Scientist: Let's start with the surface the binder covers. The target is the response regulator receiver protein from Desulfococcus, possibly one domain of it, and the binder is a nanobody. What does it sit on?

Colleague: A greasy strip along a helix, with loop residues beside it and charged side chains, many of them arginine and glutamate, around it. Structures and binding effects here are all computed, not measured, so any of them could be wrong.

Scientist: These are the sequences, each numbered straight along its chain.

Target: MVTIMTVGAAVSSGEFSDEIGARDAAKAVSVDSGGAALDMLLEKQVDLVIVDETLKDMSGLDLARQVAVKNPLAAVALVSPLSEEAFHETTEGLGLLAQLPPHPRRSDARVLLEKFARVVRMTERVGG

Starting nanobody: EVQLVESGGGLVQAGGSLRLSCVASGITISNDYMAWYRQPPGNERDWVATIGPSGTYYADSVKGRFTVSRDNAKNTLYLQMNSLEPEDTATYYCWDIFNLIWGQGTLVTVSS

In silico complex, binder last:
């Protein structure tokens, strides 16, 4: 099954987090810092990383950049208040799956999961 | 043990209809993101349709002819296939997307 990691307060609680963890088909885990997220990525395969705008030890964008380099198979979603245009320019080349608004809601989680479902590929499914 | 088992395949004349079933055991597929794929003989596996908690999506080649649905009480995914064409001949697979589990497939043959 896929593993989904939430990093930071806005994505690790409330109705957004409830929707991310709503199905037994996916494992949801939460960490509260960029450092903790990077440590977990060394130990476990994580298929989707959902990053708050600001973490206690780094910016969410800084974490997203590191994940894009160190774990390029992981999909990444980032909370950002930027306009769609400014977000695209700021994150160009990182291949992020999605932008999330500040204070994401249940519907934002559903849209994200629909996008993620379309990119879950088992061409990676060796032997299949 | 987790399994997806497809059924309902068979031989059908062009213009006909079939309904495929995918019965899940060992997991509950309610609110799952589920898909149908098909593999024509000697070819790669092609996406057919996806169902999530709030919506359905279709490949252009089947849109308007095929309908994906789910009966949560029976833990079963369906594919209703209408107006079948010889190009629809394939082994059809159901897939639980986030669980990363495929069924064994059911063969559909559409004759002229």
């Amino acid at each position: 099954m896929v593993t989904i990691m939430t990093v930071g307060a806005a994505v690790s609680s409330g109705e957004f987090s409830d929707e991310i963890g709503a199905r037994d088909a996916a494992k949801a885990v939460s960490v509260d810092s960029g450092g903790a997220a990077l440590d977990m990525l060394l130990e476990k395969q994580v298929d989707l990383v959902i990053v708050d705008e600001t973490l206690k030890d780094m910016s969410g964008l800084d974490l997203a950049r590191q994940v894009a380099v160190k774990n390029p198979l992981a999909a990444v979603a980032l909370v950002s208040p930027l306009s769609e245009e400014a977000f695209h320019e700021t994150t160009e080349g990182l291949g992020l799956l999605a932008q999330l608004p500040p204070h994401p809601r249940r519907s934002d989680a559903r849209v994200l999961l629909e996008k993620f479902a379309r990119v879950v590929r088992m061409t990676e499914r060796v032997g299949g | 043990e987790v399994q997806l088992v497809e059924s309902g395949g068979g031989l059908v004349q062009a213009g006909g209809s079939l309904r495929l079933s995918c019965v899940a055991s060992g997991i509950t597929i309610s609110n799952d993101y589920m898909a149908w794929y098909r593999q024509p003989p000697g070819n790669e596996r092609d996406w057919v349709a996806t169902i999530g908690p709030s919506g359905t999506y279709y490949a252009d080649s089947v849109k308007g002819r095929f309908t994906v649905s789910r009966d949560n009480a029976k833990n079963t995914l369906y594919l209703q296939m209408n107006s079948l064409e010889p190009e629809d001949t394939a082994t059809y697979y159901c897939w639980d997307i986030f669980n990363l589990i495929w069924g064994q497939g059911t063969l559909v043959t559409v004759s002229s």

Colleague: In the starting model, the nanobody's Phe98 is the centrepiece. It packs on the target's Val2, Leu113, Phe116, Ala117 and Val120, among others, and its backbone hydrogen-bonds with the backbone of Val2. Tyr33, Ile97 and Leu100 add packing around it, and Tyr57 hydrogen-bonds to the target's Glu114.

Scientist: Take tyrosine 33 to methionine with isoleucine 97 to tyrosine. Tyr33 packs on the target's Arg23, Leu113, Glu114 and Ala117, and Ile97 on Ala117 and Val120. Does this pair improve binding to the target?

Colleague: No, it is predicted to make binding much worse, so the starting design stays the reference. The model finds no dependable placement for either new side chain. Methionine lacks tyrosine's aromatic ring and hydroxyl, which may matter, but the pair doesn't show which mutation does the harm.

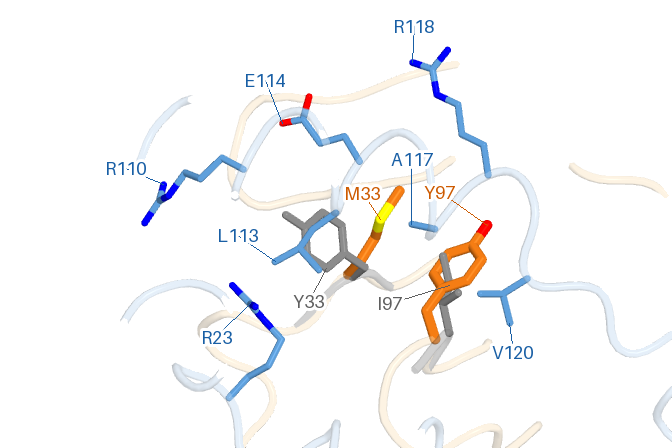
Tyrosine 33 to methionine and isoleucine 97 to tyrosine, laid onto the earlier pose, with old side chains gray, new ones orange, and target residues including Arg23, Glu114, Ala117 and Val120 blue. Here and below, any dashes link polar atoms that lie close in one sampled model; some don't hold up in repeat predictions, and the text doesn't count them.

Scientist: Next is phenylalanine 98 to histidine, at the centre of the greasy contact. When compared with the reference, has this version improved binding?

Colleague: No, predicted binding declines sharply, and the reference is unchanged. The model no longer gives a trustworthy pose, so there are no new contacts to read. Histidine is smaller and more polar than phenylalanine, so it probably suits this greasy surface poorly.

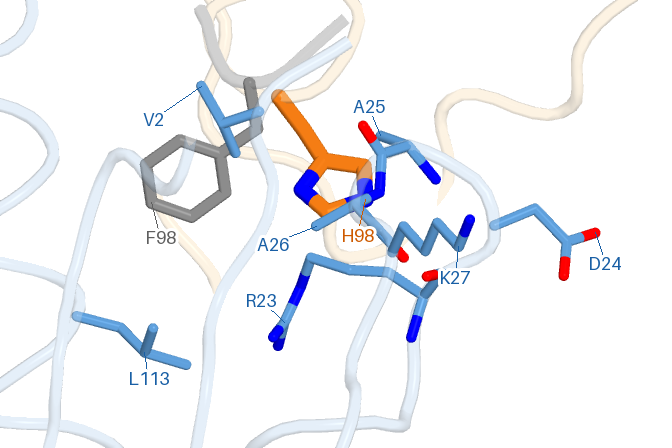
Phenylalanine 98 to histidine, laid onto the earlier pose, near target residues including Val2, Ala25, Ala26 and Leu113.

Scientist: Could serine 30 to glutamate boost the binder's avidity for the target? Ser30 has no steady contact with it.

Colleague: No, binding is expected to stay about level, and the reference keeps Ser30. Glu30 has no steady contact either, which probably explains why so little changes.

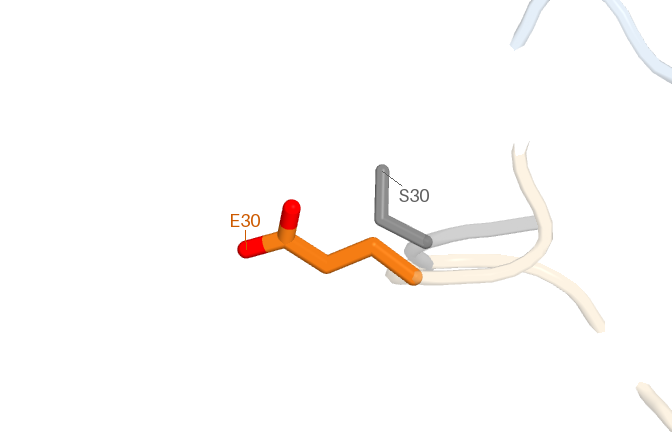
Serine 30 to glutamate, with no target residue close enough to be drawn.

Scientist: Now tyrosine 33 to aspartate with serine 54 to glycine. Tyr33 has the packing we described, while Ser54 only grazes the target's Arg110 and Glu114. Does that improve binding?

Colleague: No, the prediction is much worse binding, and neither mutation is kept. No reliable pose emerges. A small, negative aspartate can't replace tyrosine's broad packing and may be unwelcome near Glu114, though the glycine could also contribute.

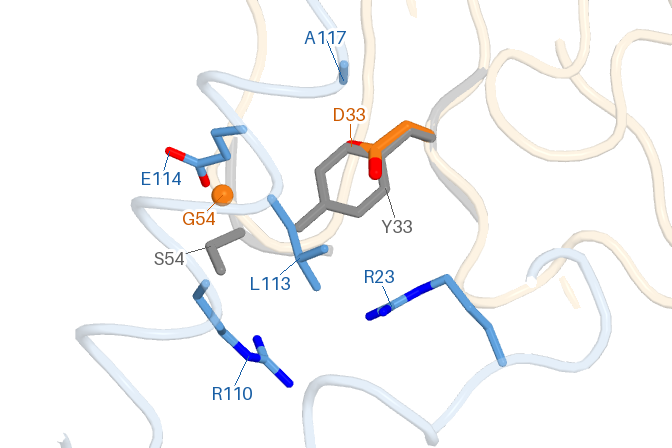
Tyrosine 33 to aspartate and serine 54 to glycine, laid onto the earlier pose, near target residues Arg23, Arg110, Leu113, Glu114 and Ala117.

Scientist: What about phenylalanine 98 to histidine again, now with leucine 100 to tryptophan? Leu100 packs on the target's Met1 and Val2. Is binding improved over the reference?

Colleague: No, it is predicted to fall a long way, and the reference stands. Again the model settles on no clear pose. Histidine 98 already looked costly alone, and tryptophan 100 evidently doesn't rescue it in the prediction. What the tryptophan would do by itself remains unknown.

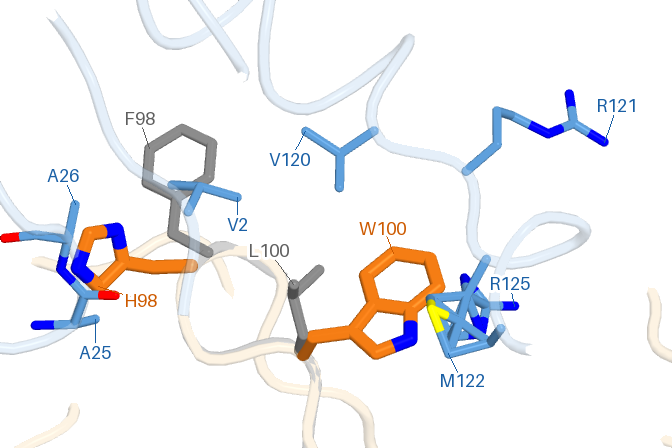
Phenylalanine 98 to histidine and leucine 100 to tryptophan, laid onto the earlier pose, near target residues including Val2, Ala25, Val120 and Arg125.

Scientist: Could leucine 100 to arginine, by itself, boost binding? It would give up leucine's packing on Met1 and Val2.

Colleague: Yes, it is predicted to strengthen binding, and this design becomes the reference. Arg100 forms a salt bridge with the target's Asp47. The pose also shifts: the nanobody's Tyr37 and Trp47 now pack on Arg121, and Trp95 on Glu124. The new pairing of opposite charges plausibly helps.

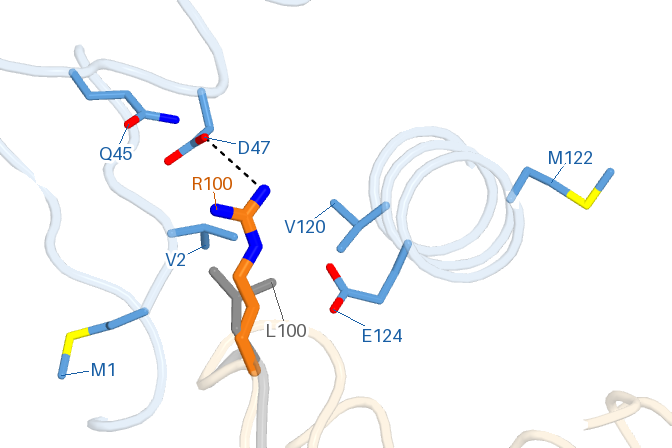
Leucine 100 to arginine, near target residues including Met1, Val2, Asp47 and Glu124.

Scientist: On that reference, consider proline 53 to lysine with tyrosine 57 to glutamate. Pro53 barely reaches the target's Arg23, and Tyr57 hydrogen-bonds to Glu114. Does the pair improve binding?

Colleague: Yes, binding is predicted to improve, and both mutations are carried forward. Glu57 makes a salt bridge with the target's Arg118, and Ser54 now hydrogen-bonds to Glu114 through both backbone and side chain. Lys53 packs on Arg110 despite their like charges. Glu57's charge pairing is a reasonable explanation, but the two mutations aren't separated.

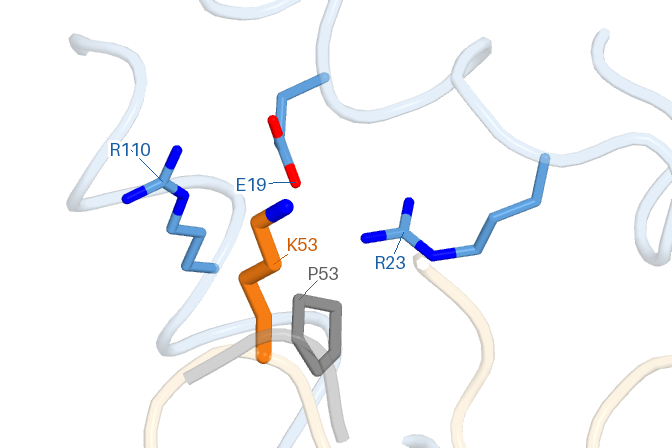
Proline 53 to lysine, near target residues Glu19, Arg23 and Arg110.

Scientist: Suppose glutamate 57 goes back to tyrosine, together with isoleucine 97 to serine. That removes the salt bridge to Arg118 and Ile97's packing on Ala117 and Val120. How does binding compare with the reference?

Colleague: It is predicted to be far weaker, so Glu57 and Ile97 stay. The nanobody lands in a different pose, with Tyr57 packing on the target's Val69 and Ser97 just grazing Pro72 and Gly95. Losing a charge pair and a greasy side chain together could loosen the original fit, but their shares can't be divided.

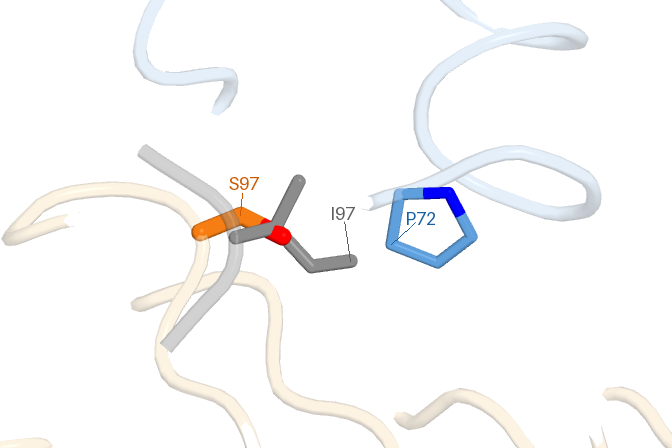
Isoleucine 97 to serine, with the old binder laid onto the new pose, near the target's Pro72.

Scientist: Could aspartate 32 to threonine boost binding? Asp32 makes only slight contact with the target's Arg23 and Ala25.

Colleague: No, binding is predicted to fall greatly, and Asp32 remains. Thr32 merely brushes the target's Asp24. Nearby, Ile27 loses its packing on Ala25, and Asn31 trades its backbone hydrogen bond to Arg23 for a side-chain one to that residue's backbone. Lys53 gains a salt bridge with Glu19, which doesn't offset the predicted loss. Removing a negative charge near Arg23 may be part of the cause.

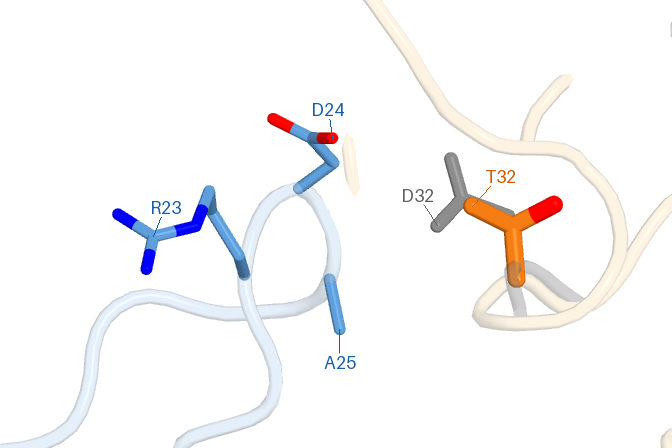
Aspartate 32 to threonine, near target residues Arg23, Asp24 and Ala25.

Scientist: Does serine 54 to arginine improve binding? Ser54 currently has those two kinds of hydrogen bond to Glu114.

Colleague: No, it is predicted to make binding much worse, and the serine stays. That is surprising from the contacts alone, because Arg54 forms a salt bridge with Glu114 and packs on Arg110 and Val111. One possible cost is placing a bulky positive side chain against the target's positive Arg110.

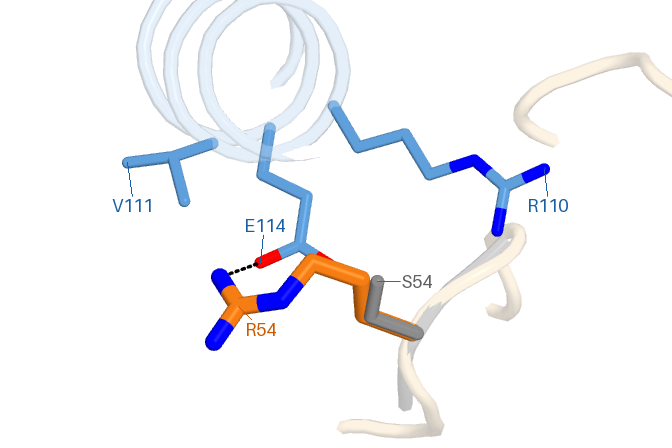
Serine 54 to arginine, near target residues Arg110, Val111 and Glu114.

Scientist: Then isoleucine 97 to tyrosine with asparagine 99 to alanine. Ile97 packs on Ala117 and Val120; Asn99 packs on Ala25 and shares backbone hydrogen bonds with Met1 and Ala25. Is this better than the reference?

Colleague: No, binding is predicted to drop heavily, and both original residues stay. Tyr97 still packs on Ala117 and Val120 and adds Arg121, while Ala99 keeps its link to Ala25 but loses the one to Met1. Those contacts don't account for so large a drop, nor does the pair show which mutation causes it.

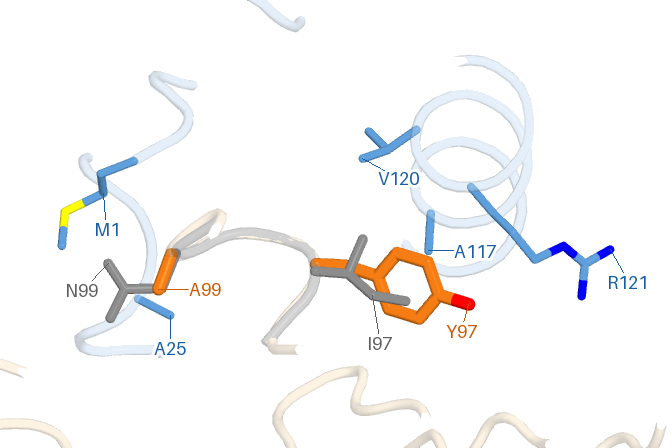
Isoleucine 97 to tyrosine and asparagine 99 to alanine, near target residues Met1, Ala25, Ala117, Val120 and Arg121.

Scientist: Could glycine 55 to serine with glutamate 57 to arginine boost binding? Gly55 only skims Glu114, while Glu57 holds the salt bridge to Arg118.

Colleague: No, a large loss of binding is expected, and the reference is unchanged. The model offers no pose worth trusting. Arginine 57 would put positive charge where the target already has Arg118, a likely source of repulsion, although serine 55 may also play a part.

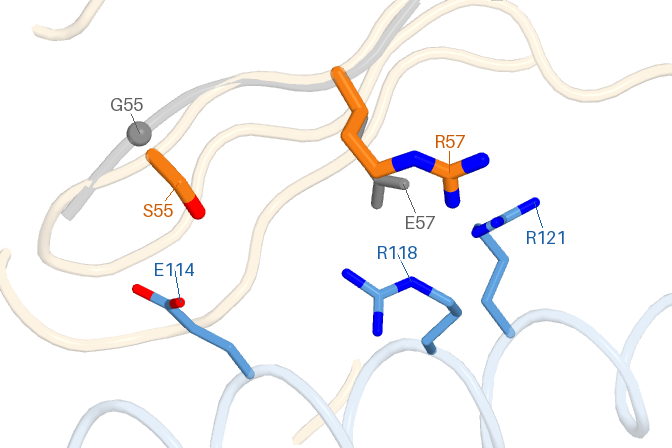
Glycine 55 to serine and glutamate 57 to arginine, laid onto the earlier pose, near target residues Glu114, Arg118 and Arg121.

Scientist: Does serine 54 to alanine with phenylalanine 98 to lysine improve binding? This touches the hydrogen bonds to Glu114 and the central greasy packing.

Colleague: No, binding is predicted to be worse, so neither is adopted. The pose changes: Ala54 has no steady contact, and Lys98 packs on the target's Gly95 instead. A charged lysine is probably a poor match for the greasy patch, but alanine 54 came with it, so the blame isn't settled.

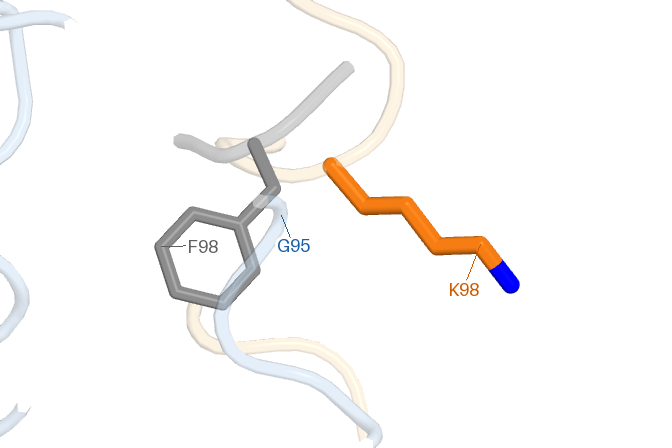
Phenylalanine 98 to lysine, with the old binder laid onto the new pose, near the target's Gly95.

Scientist: How does aspartate 32 to serine with asparagine 99 to threonine compare with the reference? Asp32 lightly touches Arg23 and Ala25, and Asn99 has its backbone bonds to Met1 and Ala25.

Colleague: Predicted binding declines, and the reference stays. Ser32 has no steady contact, and Thr99 only brushes Met1, Asp24 and Ala25. Losing Asn99's backbone hydrogen bonds may hurt, as may losing Asp32's charge; the pair doesn't separate them.

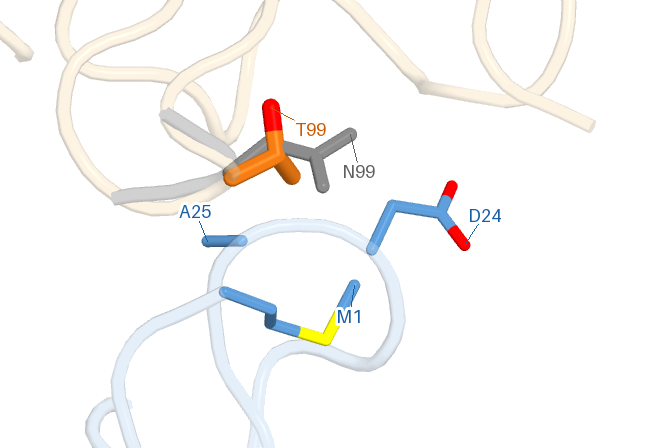
Asparagine 99 to threonine, near target residues Met1, Asp24 and Ala25.

Scientist: Could isoleucine 27 to histidine boost binding? Ile27 packs on the target's Asp24 and Ala25.

Colleague: No, binding is expected to stay on a par, and Ile27 is retained. His27 packs on the same two residues, which fits with the small effect.

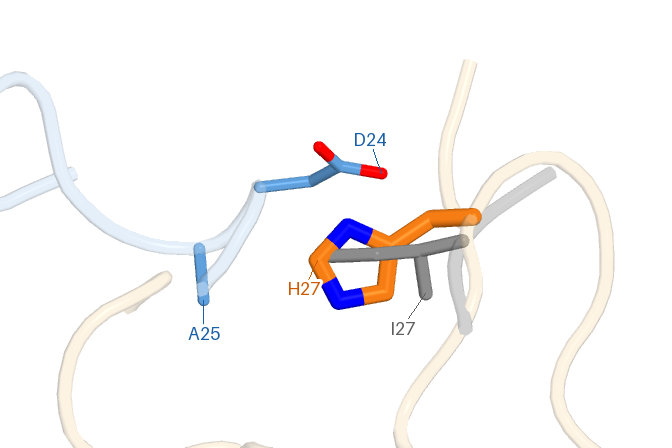
Isoleucine 27 to histidine, near target residues Asp24 and Ala25.

Scientist: Does isoleucine 97 to tyrosine, this time alone, improve binding? The isoleucine packs on Ala117 and Val120.

Colleague: No, much worse binding is predicted, and Ile97 stays. No dependable pose appears, but the mutation is now isolated: tyrosine 97 is enough to cause a large predicted loss. Its greater size and polar hydroxyl may fit badly here.

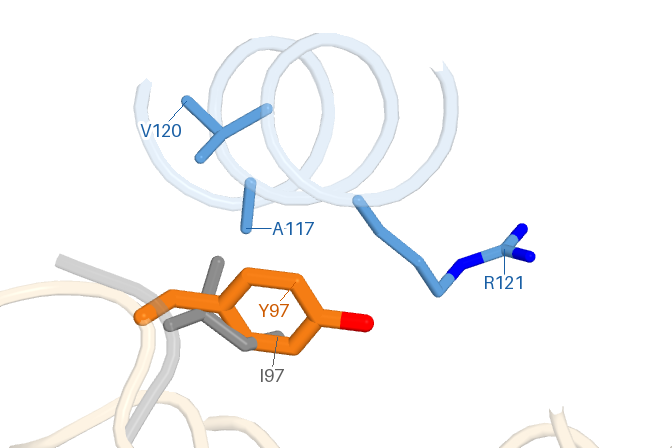
Isoleucine 97 to tyrosine, laid onto the earlier pose, near target residues Ala117, Val120 and Arg121.

Scientist: Consider serine 54 to asparagine with tryptophan 95 to phenylalanine. Ser54 hydrogen-bonds to Glu114, and Trp95 packs on Val120, Arg121 and Glu124. Is binding improved over the reference?

Colleague: Yes, it is predicted to improve, and both mutations are kept. Asn54 only lightly touches Arg110, Val111 and Glu114, and Phe95 packs on Glu124 alone. Glu57, however, gains a salt bridge with Arg121 beside the one to Arg118. That extra charge pairing may outweigh the lost contacts, but the gain can't be assigned to either mutation.

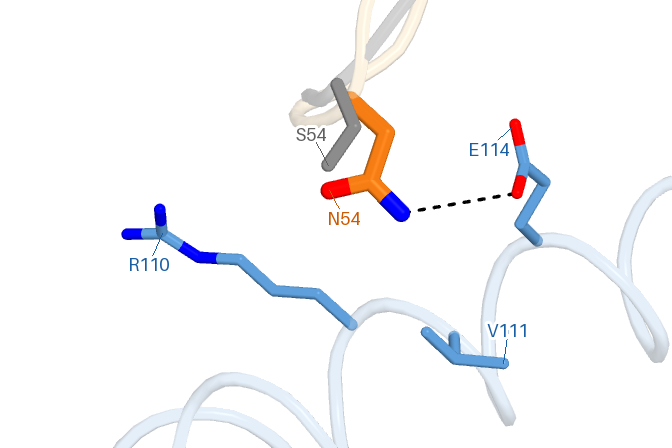
Serine 54 to asparagine, near target residues Arg110, Val111 and Glu114.

Scientist: So which design ends up best?

Colleague: This one, predicted to bind far better than the start. It carries lysine 53, asparagine 54, glutamate 57, phenylalanine 95 and arginine 100.

Best design: EVQLVESGGGLVQAGGSLRLSCVASGITISNDYMAWYRQPPGNERDWVATIGKNGTEYADSVKGRFTVSRDNAKNTLYLQMNSLEPEDTATYYCFDIFNRIWGQGTLVTVSS

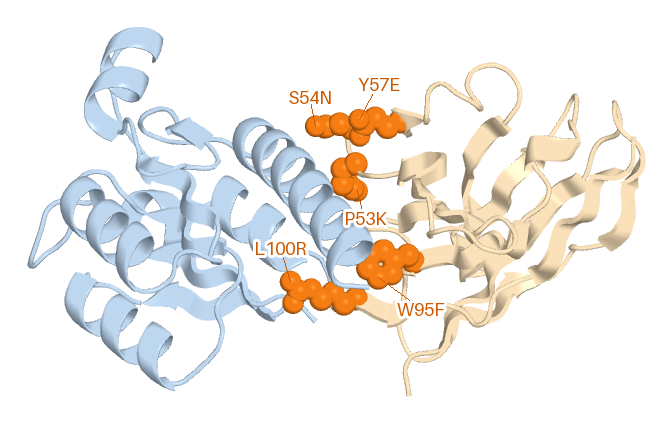
The whole final complex, target pale blue and nanobody pale orange, with the side chains that differ from the start as orange spheres.

Scientist: What does this target want from a binder?

Colleague: The predictions favor a greasy core with well-placed charges around it. At the core, keep Phe98 against Val2, Leu113, Phe116 and Ala117: histidine is predicted to fail there alone, and lysine to fail in company. Keep Ile97 on Ala117 and Val120, since tyrosine alone looks costly and serine does poorly alongside another change. Tyr33 also looks worth keeping, though both its replacements were tested in pairs.

Scientist: And the charges?

Colleague: Arginine at 100 has the clearest support. It is predicted to help by itself, and in the final model it pairs with the target's Asp47 and Glu124. Position 57 seems to want an acid facing Arg118 and Arg121, and arginine there looks like a poor bet, but every test of 57 involved a second mutation. At 54, avoid arginine; asparagine looks acceptable alongside phenylalanine 95. Keep Asp32, because threonine alone is predicted to cost a lot, and preferably Asn99, though its evidence comes only from pairs. Positions 27 and 30 tolerated the single changes tried, so they appear to matter less.